Biochemist: The target is a lipoate--protein ligase from Nitrososphaerota: MKNLANIFKAKKLIKISMSYDNKKNVIGSIKITGDFFIHPEETLETLEDNLANTKLERNEISKKVEESLKNSEAFGFDVNSMTDAIMGCLKNE

The starting design is a 65-residue minibinder: SLYRRWLEEFKQDLQAKRATITSGTVAAAIDELLVVIDASEAQPGEPEENIMDFISDKFYAIMQA

Structure prediction before any mutation:
Amino acid sequence: MKNLANIFKAKKLIKISMSYDNKKNVIGSIKITGDFFIHPEETLETLEDNLANTKLERNEISKKVEESLKNSEAFGFDVNSMTDAIMGCLKNE
Amino acid sequence: SLYRRWLEEFKQDLQAKRATITSGTVAAAIDELLVVIDASEAQPGEPEENIMDFISDKFYAIMQA
């Protein structure tokens, strides 16, 4: 397992911290922070939980982000910018 | 609240960078921002959006340095 991180500037700041299994190309655990707003607030924890054990590939990440944000409201990012923030962790490897 | 969690995460990152940075200018910027974060956390309620924008913009600039 490797520790990856990224600090991404969308409309708001997104900070990603994750453990990563580079042999399986899979996220272990992930923490998402930043000065964005999300409603309900529990949505952020749901997103983190749904991204755990997900293949770190753009299409898979984008799908999980979109599904996790269903029935929620976010300010400061969208599906594409959150996906970019998460995928950016591989750039910092 | 989520904003207080985020302020603590920013503070931890600044402190970690402070421990390794050799630039006096960046060190002073870190020290100044930590004062602003501490002042924001001391206020009751949620910080105003313009204060959070200031903190996040300074944080981003420092972490890129």
């Amino acid at each position: 397992m490797k520790n990856l991180a990224n600090i991404f500037k969308a409309k708001k700041l997104i900070k990603i911290s994750m453990s990563y299994d580079n042999k399986k190309n899979v996220i272990g655990s992930i923490k998402i922070t930043g000065d964005f707003f999300i409603h309900p607030e529990e949505t952020l924890e749901t997103l983190e939980d749904n991204l755990a054990n997900t293949k770190l590939e753009r299409n898979e990440i984008s799908k999980k982000v979109e599904e996790s944000l269903k029935n929620s409201e976010a300010f400061g990012f969208d599906v594409n910018s959150m996906t970019d923030a998460i995928m950016g962790c591989l750039k910092n490897e | 609240s989520l904003y207080r969690r985020w302020l603590e995460e920013f503070k931890q990152d600044l402190q970690a960078k402070r421990a390794t940075i050799t630039s006096g200018t960046v060190a002073a910027a870190i020290d100044e921002l930590l004062v602003v974060i501490d002042a924001s956390e001391a206020q009751p309620g949620e910080p105003e959006e313009n204060i959070m924008d200031f903190i996040s913009d300074k944080f981003y600039a420092i972490m890129q340095a």

Where do they meet?

Structural biologist: Binder helix 1 lies along target Lys31 and Thr33 to Phe36, also reaching Leu13, Lys15, Glu41 and Leu44. Helix 3 covers target Ile7 and Leu13 and pairs acidic side chains with target Lys9 and Lys12. Structures and binding outcomes alike are a model's in silico predictions, not measurements.

Biochemist: Each candidate is built on the incumbent, the best design so far. What do Arg5Trp, Tyr60His and Met63Asp do?

Structural biologist: That candidate greatly underperforms the start in silico. Binder Arg5 has no stable partner, but Tyr60 rests on target Ile7, Lys9 and Leu13, and binder Met63 on Ile7. The variant cannot be placed reliably, perhaps because more polar side chains suit that greasy patch poorly.

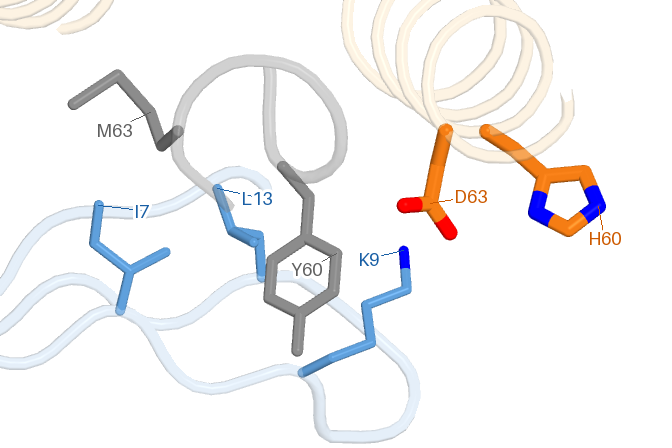
Tyr60His and Met63Asp overlaid on the incumbent's pose near target Ile7, Lys9 and Leu13, with old side chains gray, new ones orange and target residues blue. Here and below, any dashes link polar atoms that lie close in one sampled model; a bond that most other predictions lack is treated as absent in the text.

Biochemist: What about Glu9Asp, in helix 1?

Structural biologist: It outperforms the start in silico and becomes the incumbent. The glutamate forms a salt bridge with target Lys31 and touches Thr33. Aspartate keeps both contacts, adding a bridge to target Lys15 and a hydrogen bond to Thr33. The shorter side chain may hold its charge more favorably between the lysines.

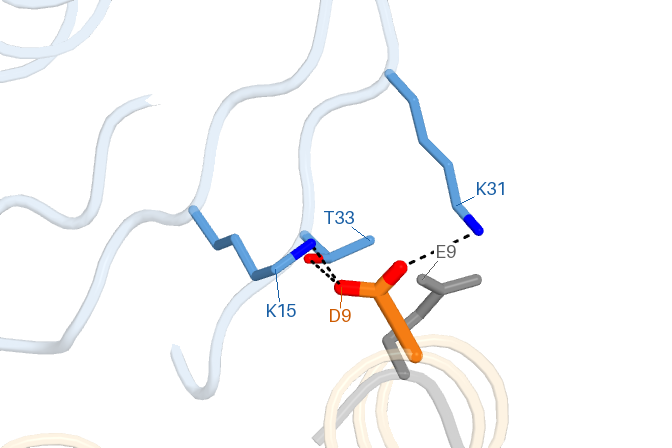
Glu9Asp with target Lys15, Lys31 and Thr33.

Biochemist: And Trp6Phe, one helical turn away?

Structural biologist: This outperforms the incumbent by a wide margin in silico and is carried forward. Both rings lie on target Thr33, Gly34 and Asp35, but here phenylalanine also reaches Phe36 and Leu44. Binder Leu2 gains a backbone hydrogen bond to target Glu41. Glycine leaves the target backbone accessible, and the smaller ring probably fits against it better.

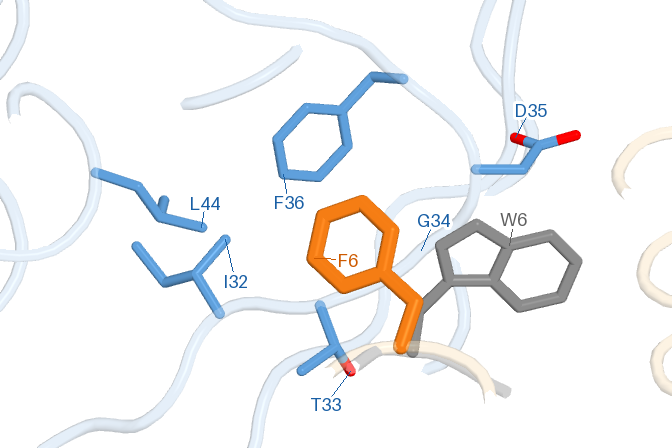
Trp6Phe with target Ile32 to Phe36 and Leu44.

Biochemist: How do Leu2Lys, Tyr3Ile and Phe59Glu fare?

Structural biologist: They underperform badly in silico, leaving no dependable placement. In the incumbent, Leu2 touches target Phe37, Glu41 and Leu44, Tyr3 only grazes the surface, and Phe59 covers target Ile7, Leu13 and Lys15. Putting charges at these hydrophobic contacts is a likely cause, though no mutation is isolated.

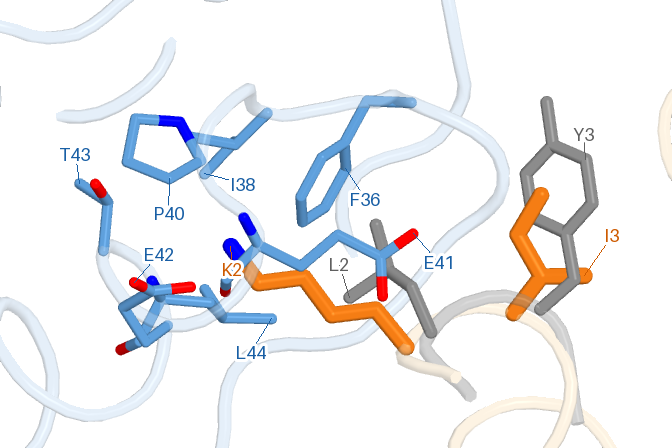
Leu2Lys and Tyr3Ile overlaid on the incumbent's pose near target Phe36, Ile38, Glu41 and Leu44.

Biochemist: What does Glu41Leu do in the binder's helix 2?

Structural biologist: It roughly ties in silico, so the incumbent stays. Neither side chain makes a lasting contact with the target, which may be why removing the charge matters little.

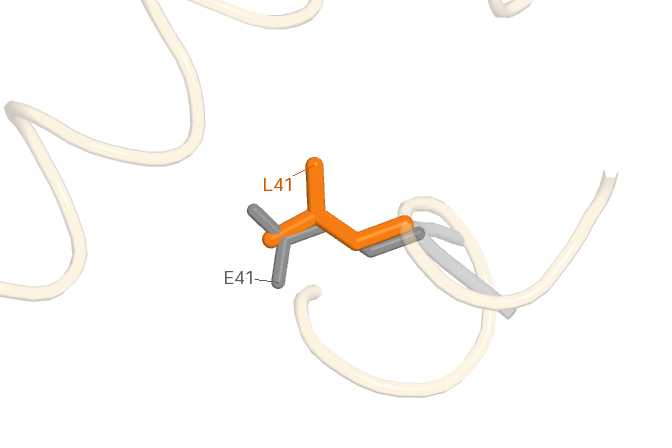
Binder Glu41Leu, with no target residue close enough to draw.

Biochemist: Suppose Phe10Tyr, Tyr60Glu and Met63Arg come together?

Structural biologist: In silico, the candidate underperforms severely. Binder Tyr10 gains a hydrogen bond to the backbone of target Gly34, and binder Arg63 still touches target Ile7. However, Glu60 only brushes the patch that tyrosine covers, binder Phe59 loses target Leu13, and binder Asp57 loses its bridge to target Lys9. The losses along helix 3 plausibly outweigh the new bond.

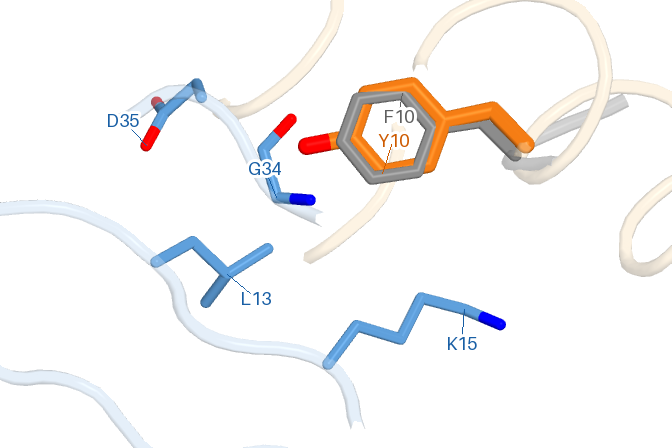
Phe10Tyr with target Leu13, Lys15, Gly34 and Asp35.

Biochemist: And Leu2Met, Tyr3Ile and Tyr60Trp?

Structural biologist: They also underperform by far in silico. Binder Met2 keeps target Glu41 and Leu44 but gives up Phe37, which binder Ile3 now touches. Binder Trp60 keeps target Ile7 and Leu13 but loses Lys9. These modest changes do not readily explain so large a drop.

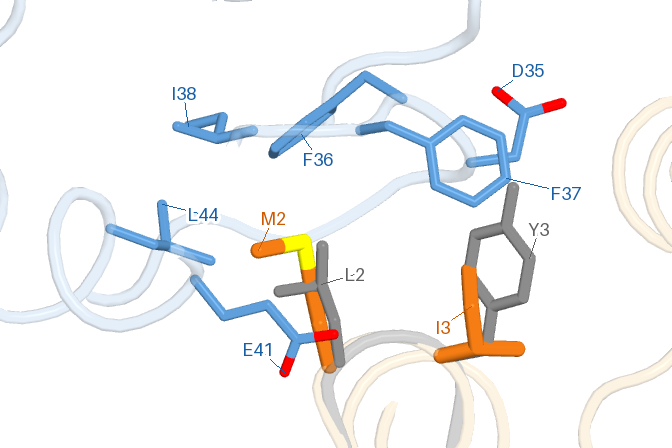
Leu2Met and Tyr3Ile with target Asp35 to Ile38, Glu41 and Leu44.

Biochemist: What happens with Phe10Ile, Glu41Leu and Ala65Gln?

Structural biologist: The combination outperforms the incumbent in silico, and all three mutations are kept. Binder position 10 trades target Leu13 and Gly34 for Lys15, while positions 41 and 65 have no stable partner. Binder Arg5 gains target Lys31 and a hydrogen bond to the Ile32 backbone, and binder Tyr3 settles on target Asp35, although binder Leu2 and Phe6 shed some contacts. Helix 1 may be reseating, but the credit belongs to the set.

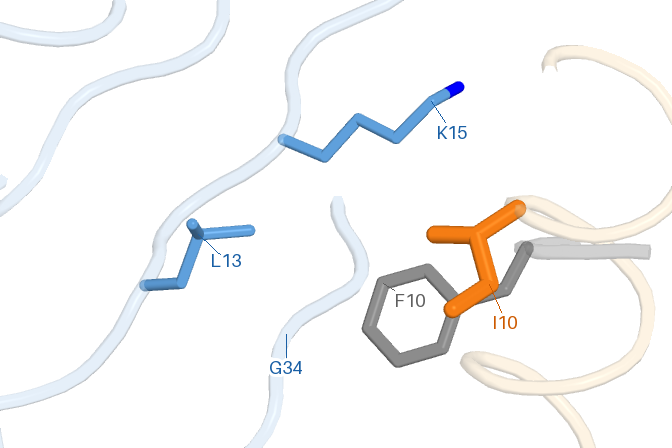
Phe10Ile with target Leu13, Lys15 and Gly34.

Biochemist: How about Arg5Tyr, Phe6Ser and Ser56Met?

Structural biologist: That set heavily underperforms the new incumbent in silico, and the binder shifts. Its Ser6 holds none of the ring's contacts, while Tyr5 moves onto target Leu13, Thr33 and Gly34, apparently filling the vacancy. Binder Leu2 leaves target Glu41 and Leu44, and binder Met56 lacks serine's hydrogen bond to target Asp35.

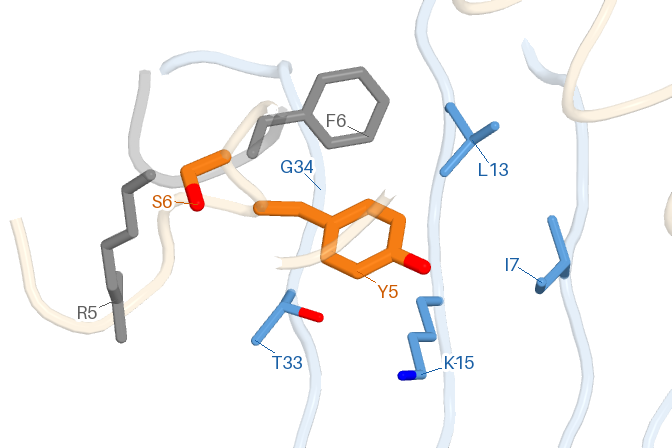
Arg5Tyr and Phe6Ser near target Leu13, Lys15, Thr33 and Gly34, with the old binder overlaid on the new pose.

Biochemist: And Phe6Asn alone?

Structural biologist: It underperforms sharply in silico. Phenylalanine spans target Leu13, Thr33, Gly34 and Asp35, whereas asparagine touches only Gly34, hydrogen bonding to its backbone. Neighboring helix 1 contacts also loosen. A polar bond seems a poor substitute for a broad nonpolar face here.

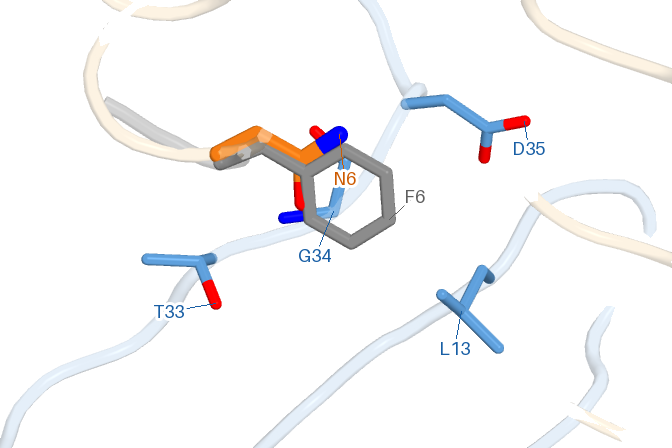
Phe6Asn with target Leu13, Thr33, Gly34 and Asp35.

Biochemist: What comes of Asp13Asn, Tyr60Asn and Met63Gln?

Structural biologist: Together they greatly underperform in silico, and no trustworthy complex emerges. The mutations remove the charge that binder Asp13 offers target Lys15 and put amides where helix 3 covers target Ile7 and Leu13. Either change could contribute.

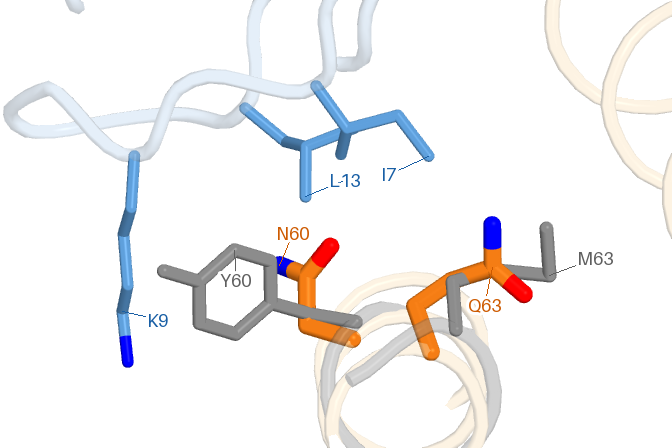
Tyr60Asn and Met63Gln overlaid on the incumbent's pose near target Ile7, Lys9 and Leu13.

Biochemist: What about Arg5Val, Asp9Asn and Asp13Leu?

Structural biologist: Again the candidate underperforms by a large margin in silico, with its position uncertain. The incumbent's Arg5 bridges to target Glu48, its Asp9 to target Lys15 and Lys31, and its Asp13 to Lys15. Neutral replacements cannot form those bridges, which probably deprives helix 1 of its charge pairing.

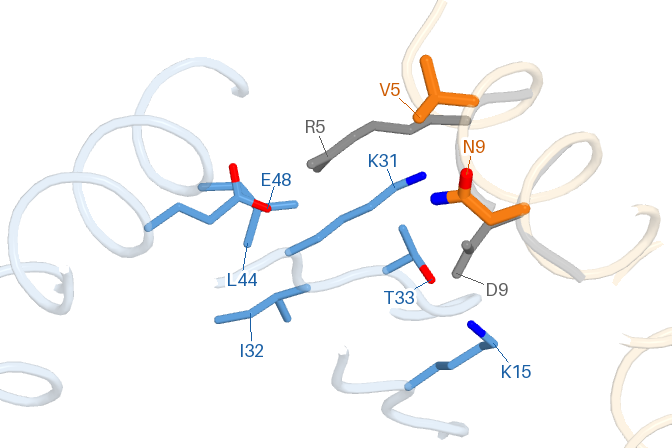
Arg5Val and Asp9Asn overlaid on the incumbent's pose near target Lys15, Lys31, Thr33 and Glu48.

Biochemist: How does Arg5Lys compare?

Structural biologist: It comes out about level in silico, and arginine stays. Arginine touches target Lys31 and Thr33, bonds to the Ile32 backbone and bridges to Glu48, while lysine holds none of these steadily. Those contacts therefore seem dispensable, perhaps because ordering and desolvating a long side chain offsets their benefit.

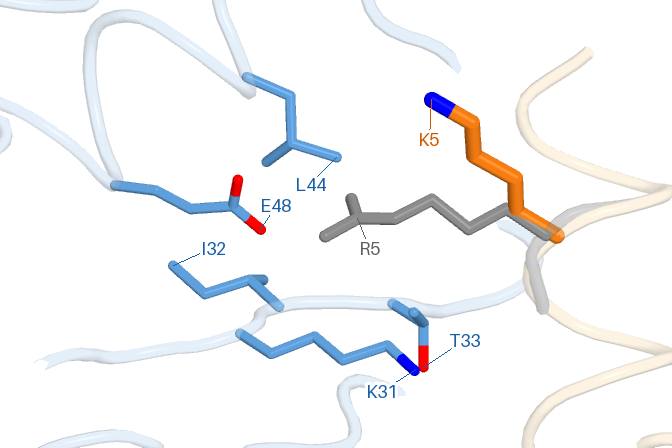
Arg5Lys with target Lys31, Ile32, Thr33, Leu44 and Glu48.

Biochemist: And Ser40Val?

Structural biologist: The in silico result is essentially unchanged, and the mutation is not kept. This helix 2 position has no persistent target contact as either serine or valine.

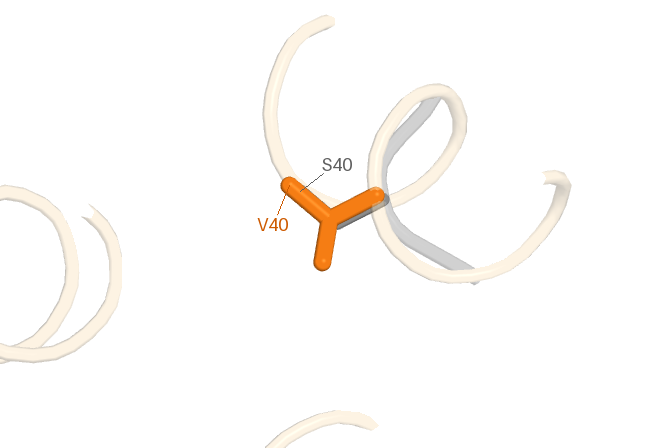
Ser40Val, with no target residue near enough to show.

Biochemist: What does Met52Val do in helix 3?

Structural biologist: It roughly matches the incumbent in silico and does not replace it. Methionine skims target Asp35, and valine sits against it more fully. A nonpolar contact with a charged residue presumably adds little.

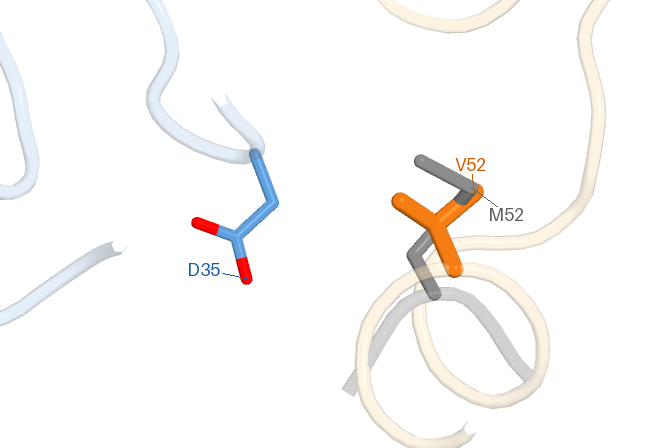
Met52Val with target Asp35.

Biochemist: How does Asp9Tyr fare?

Structural biologist: In silico it underperforms drastically. The ring still lies against target Lys31 and Thr33, but the salt bridges to Lys15 and Lys31 disappear, as does the hydrogen bond to Thr33. This site appears to need negative charge more than bulk.

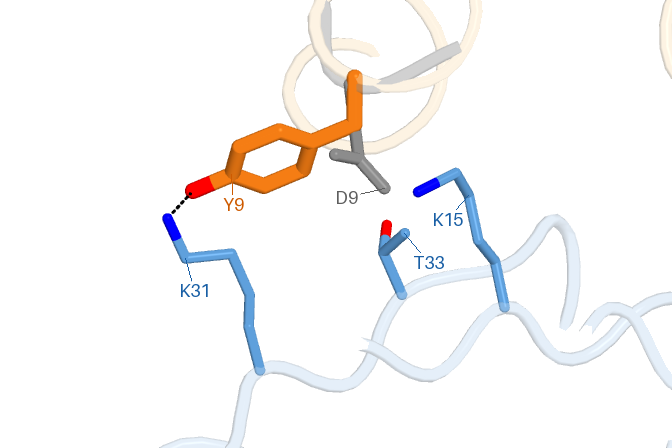
Asp9Tyr with target Lys15, Lys31 and Thr33.

Biochemist: And Leu2Val, Arg5Asn and Asp9Glu?

Structural biologist: They underperform the incumbent by far in silico. Binder Leu2 reaches target Ile38, Glu41 and Leu44, whereas valine only grazes Gly34 and Phe36. Binder Asn5 has no stable partner, and Ile10 loses target Lys15. Binder Glu9 retains aspartate's bridges and hydrogen bond, so those contacts alone cannot explain the earlier preference for aspartate. Lost packing at position 2 may contribute, but the effects cannot be separated.

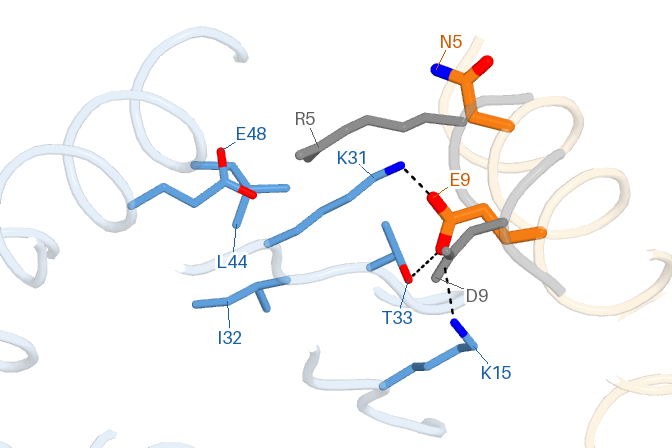
Asp9Glu and Arg5Asn with target Lys15, Lys31, Thr33 and Glu48.

Biochemist: Which design is best overall?

Structural biologist: The one carrying Trp6Phe, Glu9Asp, Phe10Ile, Glu41Leu and Ala65Gln. It far outperforms the start in silico, and its interface is confidently predicted. Its sequence is: SLYRRFLEDIKQDLQAKRATITSGTVAAAIDELLVVIDASLAQPGEPEENIMDFISDKFYAIMQQ

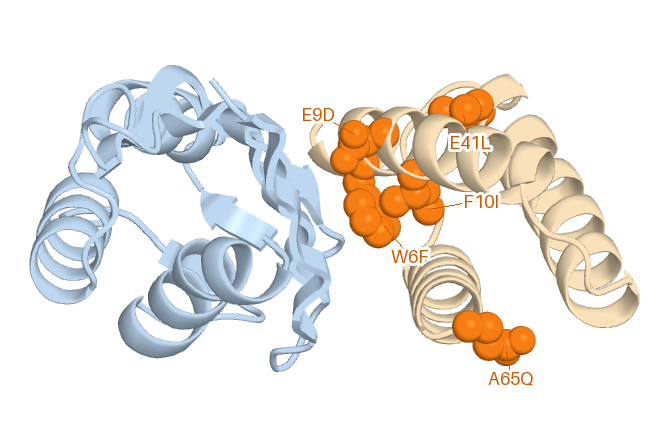
The whole final complex, with the target pale blue, the binder pale orange and side chains that differ from the start as orange spheres.

Biochemist: So what does this target want from a binder?

Structural biologist: The clearest evidence comes from single mutations in helix 1. The predictions favor phenylalanine at position 6, lying over target Thr33 to Asp35, well above bulkier tryptophan or polar asparagine. At position 9 they favor a short acid between target Lys15 and Lys31, with aspartate ahead of glutamate and far ahead of tyrosine.

Other preferences rest on combined mutations and are less certain. The predictions favor keeping binder Leu2 against target Leu44, binder Ile10 and Asp13 beside target Lys15, and binder Phe59, Tyr60 and Met63 over the hydrophobic patch at target Ile7 and Leu13. Binder Glu49 and Asp53 pair with target Lys12, and binder Ser56 bonds to target Asp35, though their individual worth is untested.

The single substitutions at binder positions 5, 40, 41 and 52 make little difference. For predicted binding, the things to avoid are losing the ring at position 6, neutralizing the acids that face target Lys15 and Lys31, and putting charged or polar side chains in place of the hydrophobic cluster on helix 3.